Designing a minibinder for a bacterial flavodoxin-like fold domain-containing protein

Target sequence: MTTTIIYAHPYEKSFNHAILQRVEALLQAKGENYRVTDLCADGFNPVYSKEELALFSKGQSLDPLVQRYLQELQESRRLIFIFPIWWADMPAIVKGYLDKVLLKTVAYRENKVGLLEGLLNLDEALVISTSTAPTFYLKYFCGNTIGRAMLGHTLKGVGAKKRRWVNCGRANLVSDEKRQAFLDSLEKHI

Starting binder: MTSTEIIIRILSKYGFSVAKTDEELERIIDLLEDVADSSDDETDEVNPDQLEKVQKLIDYLEELEQ

Modelled complex:
Amino acid sequence: MTTTIIYAHPYEKSFNHAILQRVEALLQAKGENYRVTDLCADGFNPVYSKEELALFSKGQSLDPLVQRYLQELQESRRLIFIFPIWWADMPAIVKGYLDKVLLKTVAYRENKVGLLEGLLNLDEALVISTSTAPTFYLKYFCGNTIGRAMLGHTLKGVGAKKRRWVNCGRANLVSDEKRQAFLDSLEKHI
Amino acid sequence: MTSTEIIIRILSKYGFSVAKTDEELERIIDLLEDVADSSDDETDEVNPDQLEKVQKLIDYLEELEQ
């Protein structure tokens, strides 16, 4: 089983980086094969050009990073995202991954009714995020964008069979003990 | 009733101002986080574990109001 981790934070000393290190340690302890895709370190461009967009429906990309990311995703049984919540949603670079890597005819197709049929072989997609806002506020007052849109539509639509969201709310305000408890709790999700 | 409707009703009835100290406010927020953490990620449907957490939140808010 191969796990792909999509990591999206520009700073090495962030709490998101601590989350990445914890997830890696858990996977290593289980002897699982994994890779880390660091979107920021790769310099991934989240913005479509006209030329790139013209290739979307053909399942093709001019960007070598997109080509590599999609191949790695096709080889994956588990997908883990790690990113901060910005403005009640995912950061632009994560949205760009979804926009550009989930190519039509390769990641999904439309069935006879016009609904999505997933083509990826993902047993699980897990989003691990951090936010300054409390989790209840994101879920109940901000439209639950990660749960309803990212998990319930996009990742479901490309074939992720199990989908979960784990968020550390108020990450900048909680005590060091609470941050450590969040890291410890990741064992039950990995 | 959805999880969102329940939370809105609770917060409309009591509000955060029932907390008189930072410690009381933090406890309300922790109880709200427990409700959110027990919910289904993709739907707004209520489940038994979540209802248990909602009741703990209500009990605490009533205690503070008295």

All structures and binding effects described here come from prediction, and none has been measured.

1. What happens when the binder takes L11N, E26P, D41R and Q50R together? In the parent, meaning the best design so far, L11 rests on target F141, E26 pairs with R170 and Q50 hydrogen-bonds to Y140. Loop residue D41 forms a salt bridge with target K139, hydrogen-bonds to N144 and W165, and lies against W165. The candidate is predicted to impair binding greatly, and no reliable complex emerges. Proline in a helix and arginine near K139 are both plausible causes.

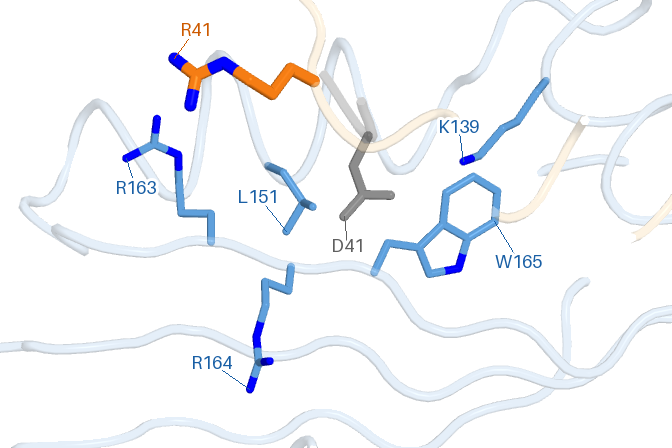
D41R is overlaid on the parent's pose near target K139, R164 and W165, with the old side chain gray, the new one orange and target residues blue. These views use one predicted model apiece and draw its polar contacts as dashes; the text goes by what most predictions agree on, which may be fewer bonds.

2. How do E33L, A36M, S39E and E42S fare? Binder E33 hydrogen-bonds to target T135 and F136, and A36 nestles against both. S39 hydrogen-bonds to target K139, while E42 pairs with R163 beside L151 and G152. Together, the mutations are predicted to impair binding severely. The binder has no dependable placement, perhaps because it gives up polar contacts while crowding the space at position 36.

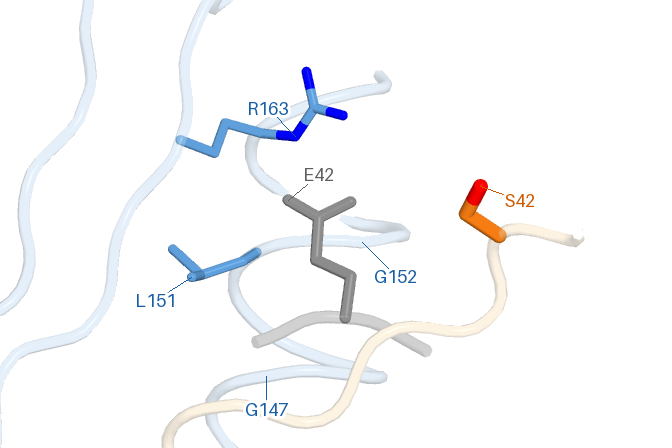
E42S is overlaid on the parent's pose beside target L151, G152 and R163.

3. What do E26R, L32M, S39E and Q50R do? The original residues contact target R170, F136, K139 and Y140, respectively. A large impairment of binding is predicted. M32 still meets F136, but neither arginine finds a steady partner, and E39 only grazes R164. The binder shifts, rearranging its first helix on Y140 and F141. Charge reversal opposite R170 may contribute, though it is not tested alone.

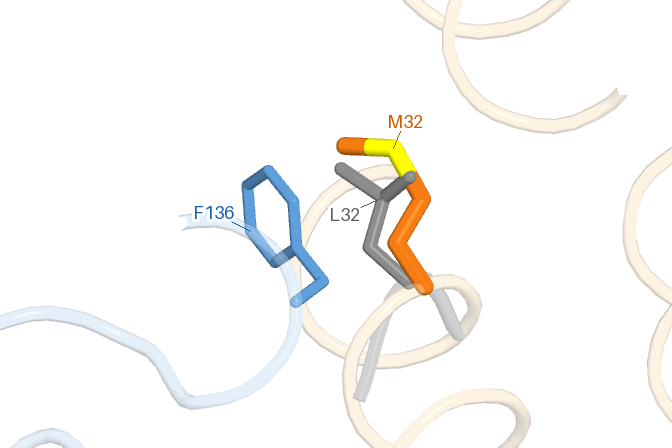
L32M is shown with target F136.

4. What follows from I8T, E26D, D40P and Q50F? Binder I8 lies against target F141, E26 pairs with R170, D40 brushes K139 and Q50 hydrogen-bonds to Y140. This set is predicted to improve binding and becomes the parent. D26 keeps the salt bridge, while T8, P40 and F50 make only light contact. Binder S3 loosens from Y140, but F16 now reaches target F136, V35 meets Y140, and the S39 backbone bonds to K139. Better seating around the aromatic rings may explain the gain, which cannot be assigned to one mutation.

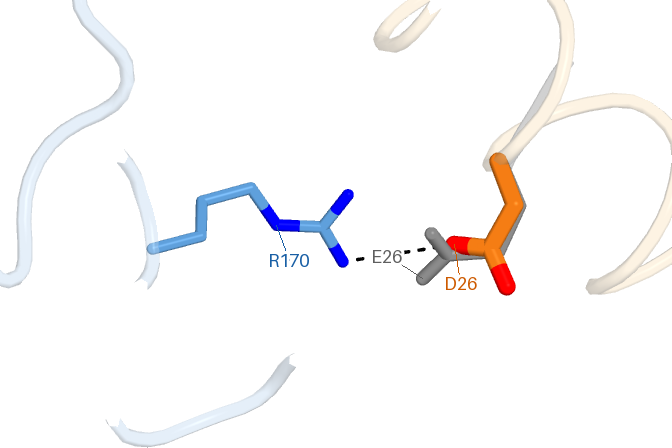
E26D is shown with target R170.

5. What is the effect of L32A, E33F, P40Y and D41M? Binder L32 sits on target F136, E33 bonds to T135 and F136, and P40 skims K139. In this parent, D41 pairs with R164 as well as K139. The combination is predicted to impair binding greatly and yields no trustworthy pose. Losing the polar contacts of both acids is a likely cause, although reduced packing at position 32 could also matter.

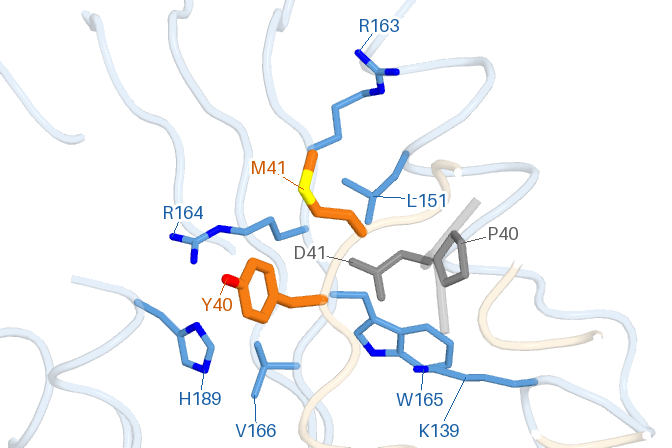
D41M and P40Y are shown near target K139, R163, R164 and W165.

6. What does E33I do alone? E33, in the binder's second helix, lies along target P134 and T135, hydrogen-bonding to the T135 side chain and the backbone of T135 and F136. This single mutation is predicted to impair binding severely, leaving the binder's position uncertain. Backbone NH groups at the start of a helix, as here on the target, often need an acceptor. A carboxylate supplies one and isoleucine cannot, which probably explains the loss.

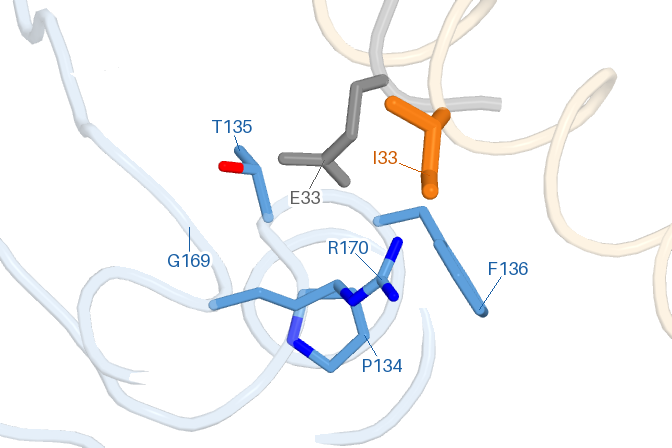
E33I is shown beside target P134, T135 and F136.

7. How does the binder respond to K56A? K56 belongs to its third helix and has no lasting contact with the target. Predicted binding is essentially unchanged, so the parent stays. A56 also makes no steady contact, and a new bond from the binder's P40 backbone to target K139 brings no clear benefit. The position seems to lie outside the interface.

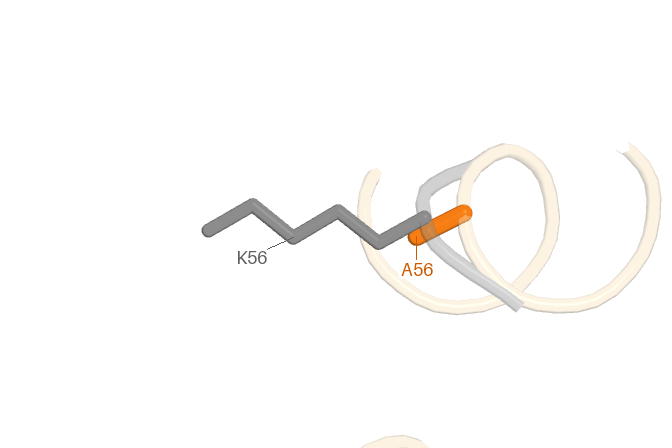
K56A is shown with no target residue close enough to draw.

8. What comes of D41Y? The binder's aspartate pairs with target K139 and R164, bonds to the W165 backbone and rests on W165, while its own backbone bonds to N144. Tyrosine is predicted to impair binding by a wide margin. It retains only packing against R164. Binder S39 also loses a bond to target Y140, and E42 leaves L151. The bulky, uncharged ring probably unsettles the surrounding loop.

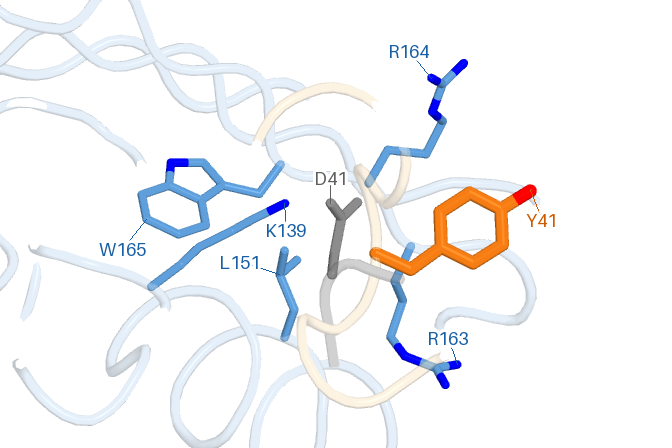
D41Y is shown among target K139, R164 and W165.

9. What about D41P? It replaces the same aspartate, with its links to target K139, N144, R164 and W165. Proline is predicted to impair binding, though less than tyrosine does. The backbone bond to N144 survives, but the salt bridges and W165 contacts disappear. A compact ring may disturb the loop less, yet in this parent it gains nothing to offset the missing charge.

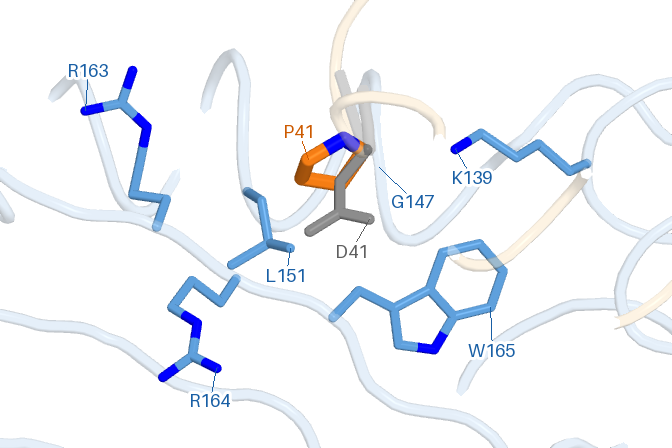
D41P is shown among target K139, L151, R164 and W165.

10. What does S39N change? This binder loop serine hydrogen-bonds to target K139 and Y140, with a further bond to K139 through its backbone. The mutation is predicted to impair binding. N39 keeps only the backbone bond, and binder D41 loses its salt bridge to target R164, although T8 settles closer to F141. The longer amide apparently cannot reproduce the geometry of serine's hydroxyl.

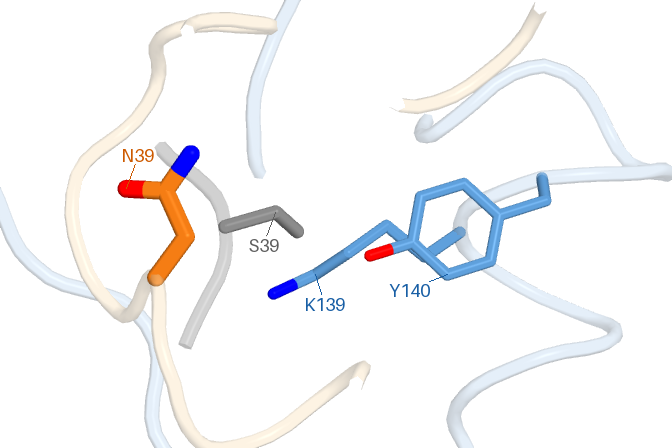
S39N is shown with target K139 and Y140.

11. Where does T8E lead? T8, in the binder's first helix, only brushes target F141. The prediction shows no real change in binding, and the mutation is not kept. E8 does lie against F141, presumably through its methylene groups, but extra contact from a charged side chain seems to be worth little here.

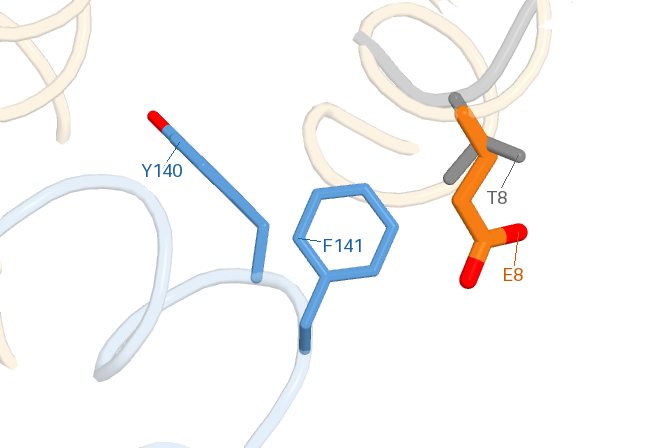
T8E is shown next to target Y140 and F141.

12. How does L32W perform? L32 rests on target F136 from the binder's second helix. The larger residue is predicted to impair binding. W32 still meets F136, but binder T4 and V35 lose contact with target Y140, and D41 loses R164. The indole probably takes up enough room to push other parts of the interface apart.

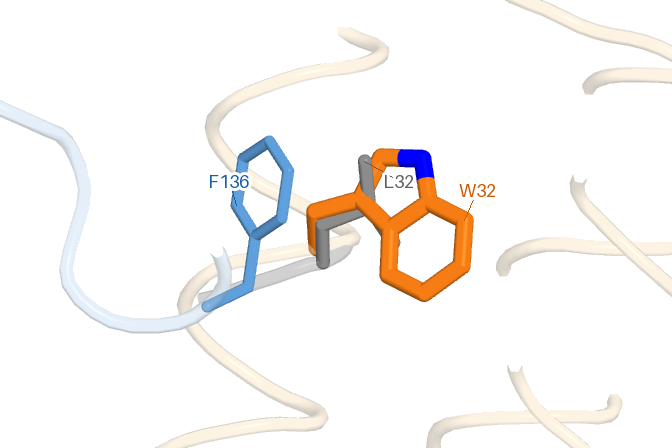
L32W is shown against target F136.

13. What results from T8L, D30E, E33Y and D41K? Binder T8 skims target F141, D30 pairs with K178, E33 bonds to T135 and F136, and D41 pairs with K139 and R164. These mutations are predicted to impair binding greatly, and no convincing complex forms. Removing the acid at 33 or 41 is already costly alone, and lysine at 41 would face positive neighbors. The two milder substitutions cannot be judged from this candidate.

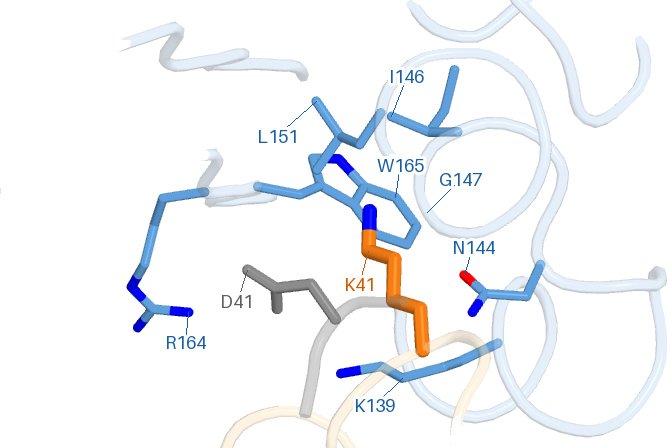
D41K is overlaid on the parent's pose near target K139, N144, R164 and W165.

14. What happens with S17G, E33D, V35A and D41P? Binder S17 has no steady target partner, E33 bonds to target T135 and F136, V35 lies on Y140, and D41 links K139, N144, R164 and W165. The candidate is predicted to improve binding and becomes the parent. G17 remains out of contact and A35 only grazes Y140. D33 gives up the bond to the T135 side chain but keeps those to the backbone. P41 keeps its N144 bond and now lies against L151 and W165. Binder S39 loses Y140, while I29 gains target P134, D30 gains R170 and A36 gains Y140. Since D41P alone is unfavorable, its partners evidently matter. Shorter side chains at 33 and 35 may let the helix sit closer and the proline find its packing.

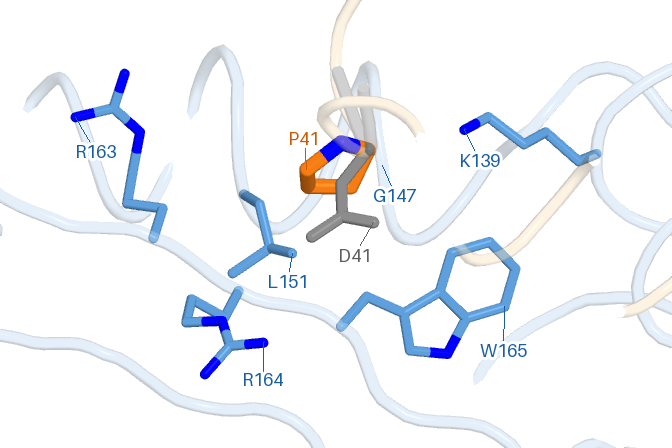
D41P is shown with target L151, R163, R164 and W165.

15. How do T8Y, L32P, E42L and T43N affect the complex? Binder T8 brushes target F141, L32 sits on F136, and T43 skims K139 and R148. E42 pairs with R163 and lies along G147, L151 and G152. A severe impairment of binding is predicted, with no reliable pose. Proline may distort the second helix and leucine cannot form the R163 salt bridge, but their effects are not separated.

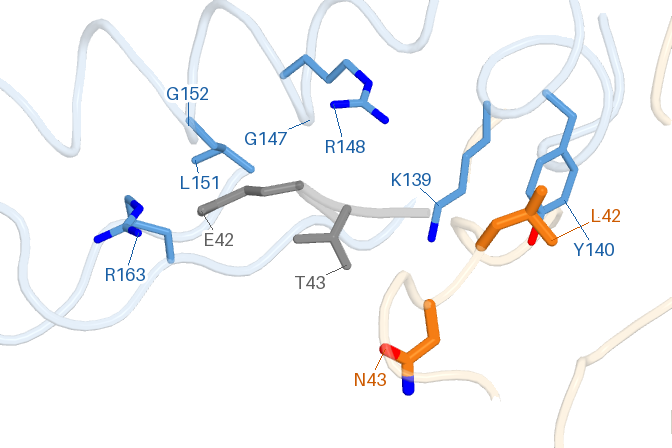
E42L and T43N are overlaid on the parent's pose near target K139, R148, L151 and R163.

16. What does S3Q do? S3, near the start of the binder's first helix, makes only glancing contact with target Y140. Glutamine is predicted to improve binding and is kept. Q3 both lies against Y140 and hydrogen-bonds to it, probably because it has the reach serine lacks. Binder I7 also gains target F141 and P41 gains R163, while S39 and P40 each lose a bond to K139 and E42 leaves G147.

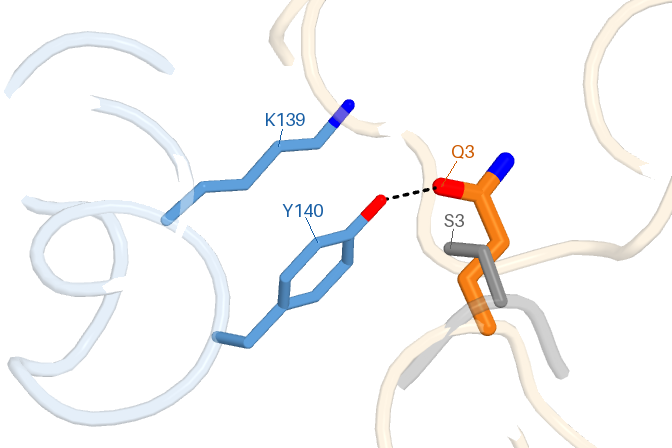
S3Q is shown with target K139 and Y140.

The best design is candidate 16, which carries S3Q, I8T, S17G, E26D, E33D, V35A, D40P, D41P and Q50F. It is predicted to bind far better than the starting binder, with a confidently modelled interface.

Final binder: MTQTEIITRILSKYGFGVAKTDEELDRIIDLLDDAADSSPPETDEVNPDFLEKVQKLIDYLEELEQ

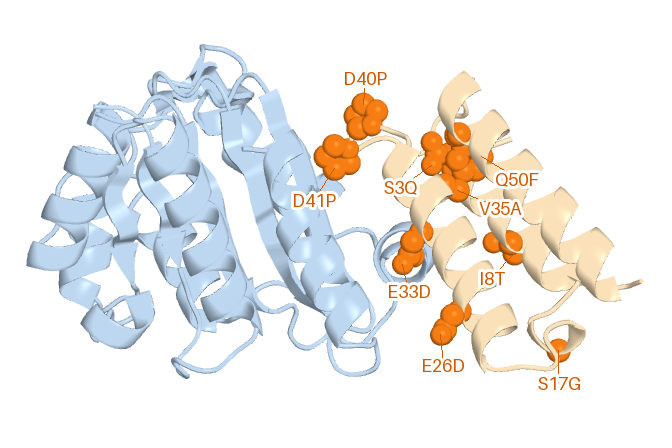
The whole final complex shows the target in pale blue and the binder in pale orange, with side chains that differ from the start as orange spheres.

Against this target, the predictions favor an acid at binder position 33 to accept hydrogen bonds from the backbone of target T135 and F136. Every candidate with a hydrophobic or aromatic residue there loses its pose. The best design also keeps acids at 26 and 30, facing target R170 and K178, and at 42, facing R163, though none is tested alone.

Around the target's F136, Y140 and F141, the predictions favor close packing without excess bulk. Binder T4, I7, L11, L32 and A36 provide it, and glutamine at 3 adds a hydrogen bond to Y140. In the binder's loop, serine does better than asparagine at 39. Position 41 suits either aspartate, paired with target K139 and R164, or proline, packed on L151 and W165, but proline is favored only with accompanying mutations.

The single changes to avoid are isoleucine at 33, tyrosine at 41 and tryptophan at 32. Positive charges facing the target's basic residues and prolines within the second helix also look risky, although that evidence comes only from combined mutations.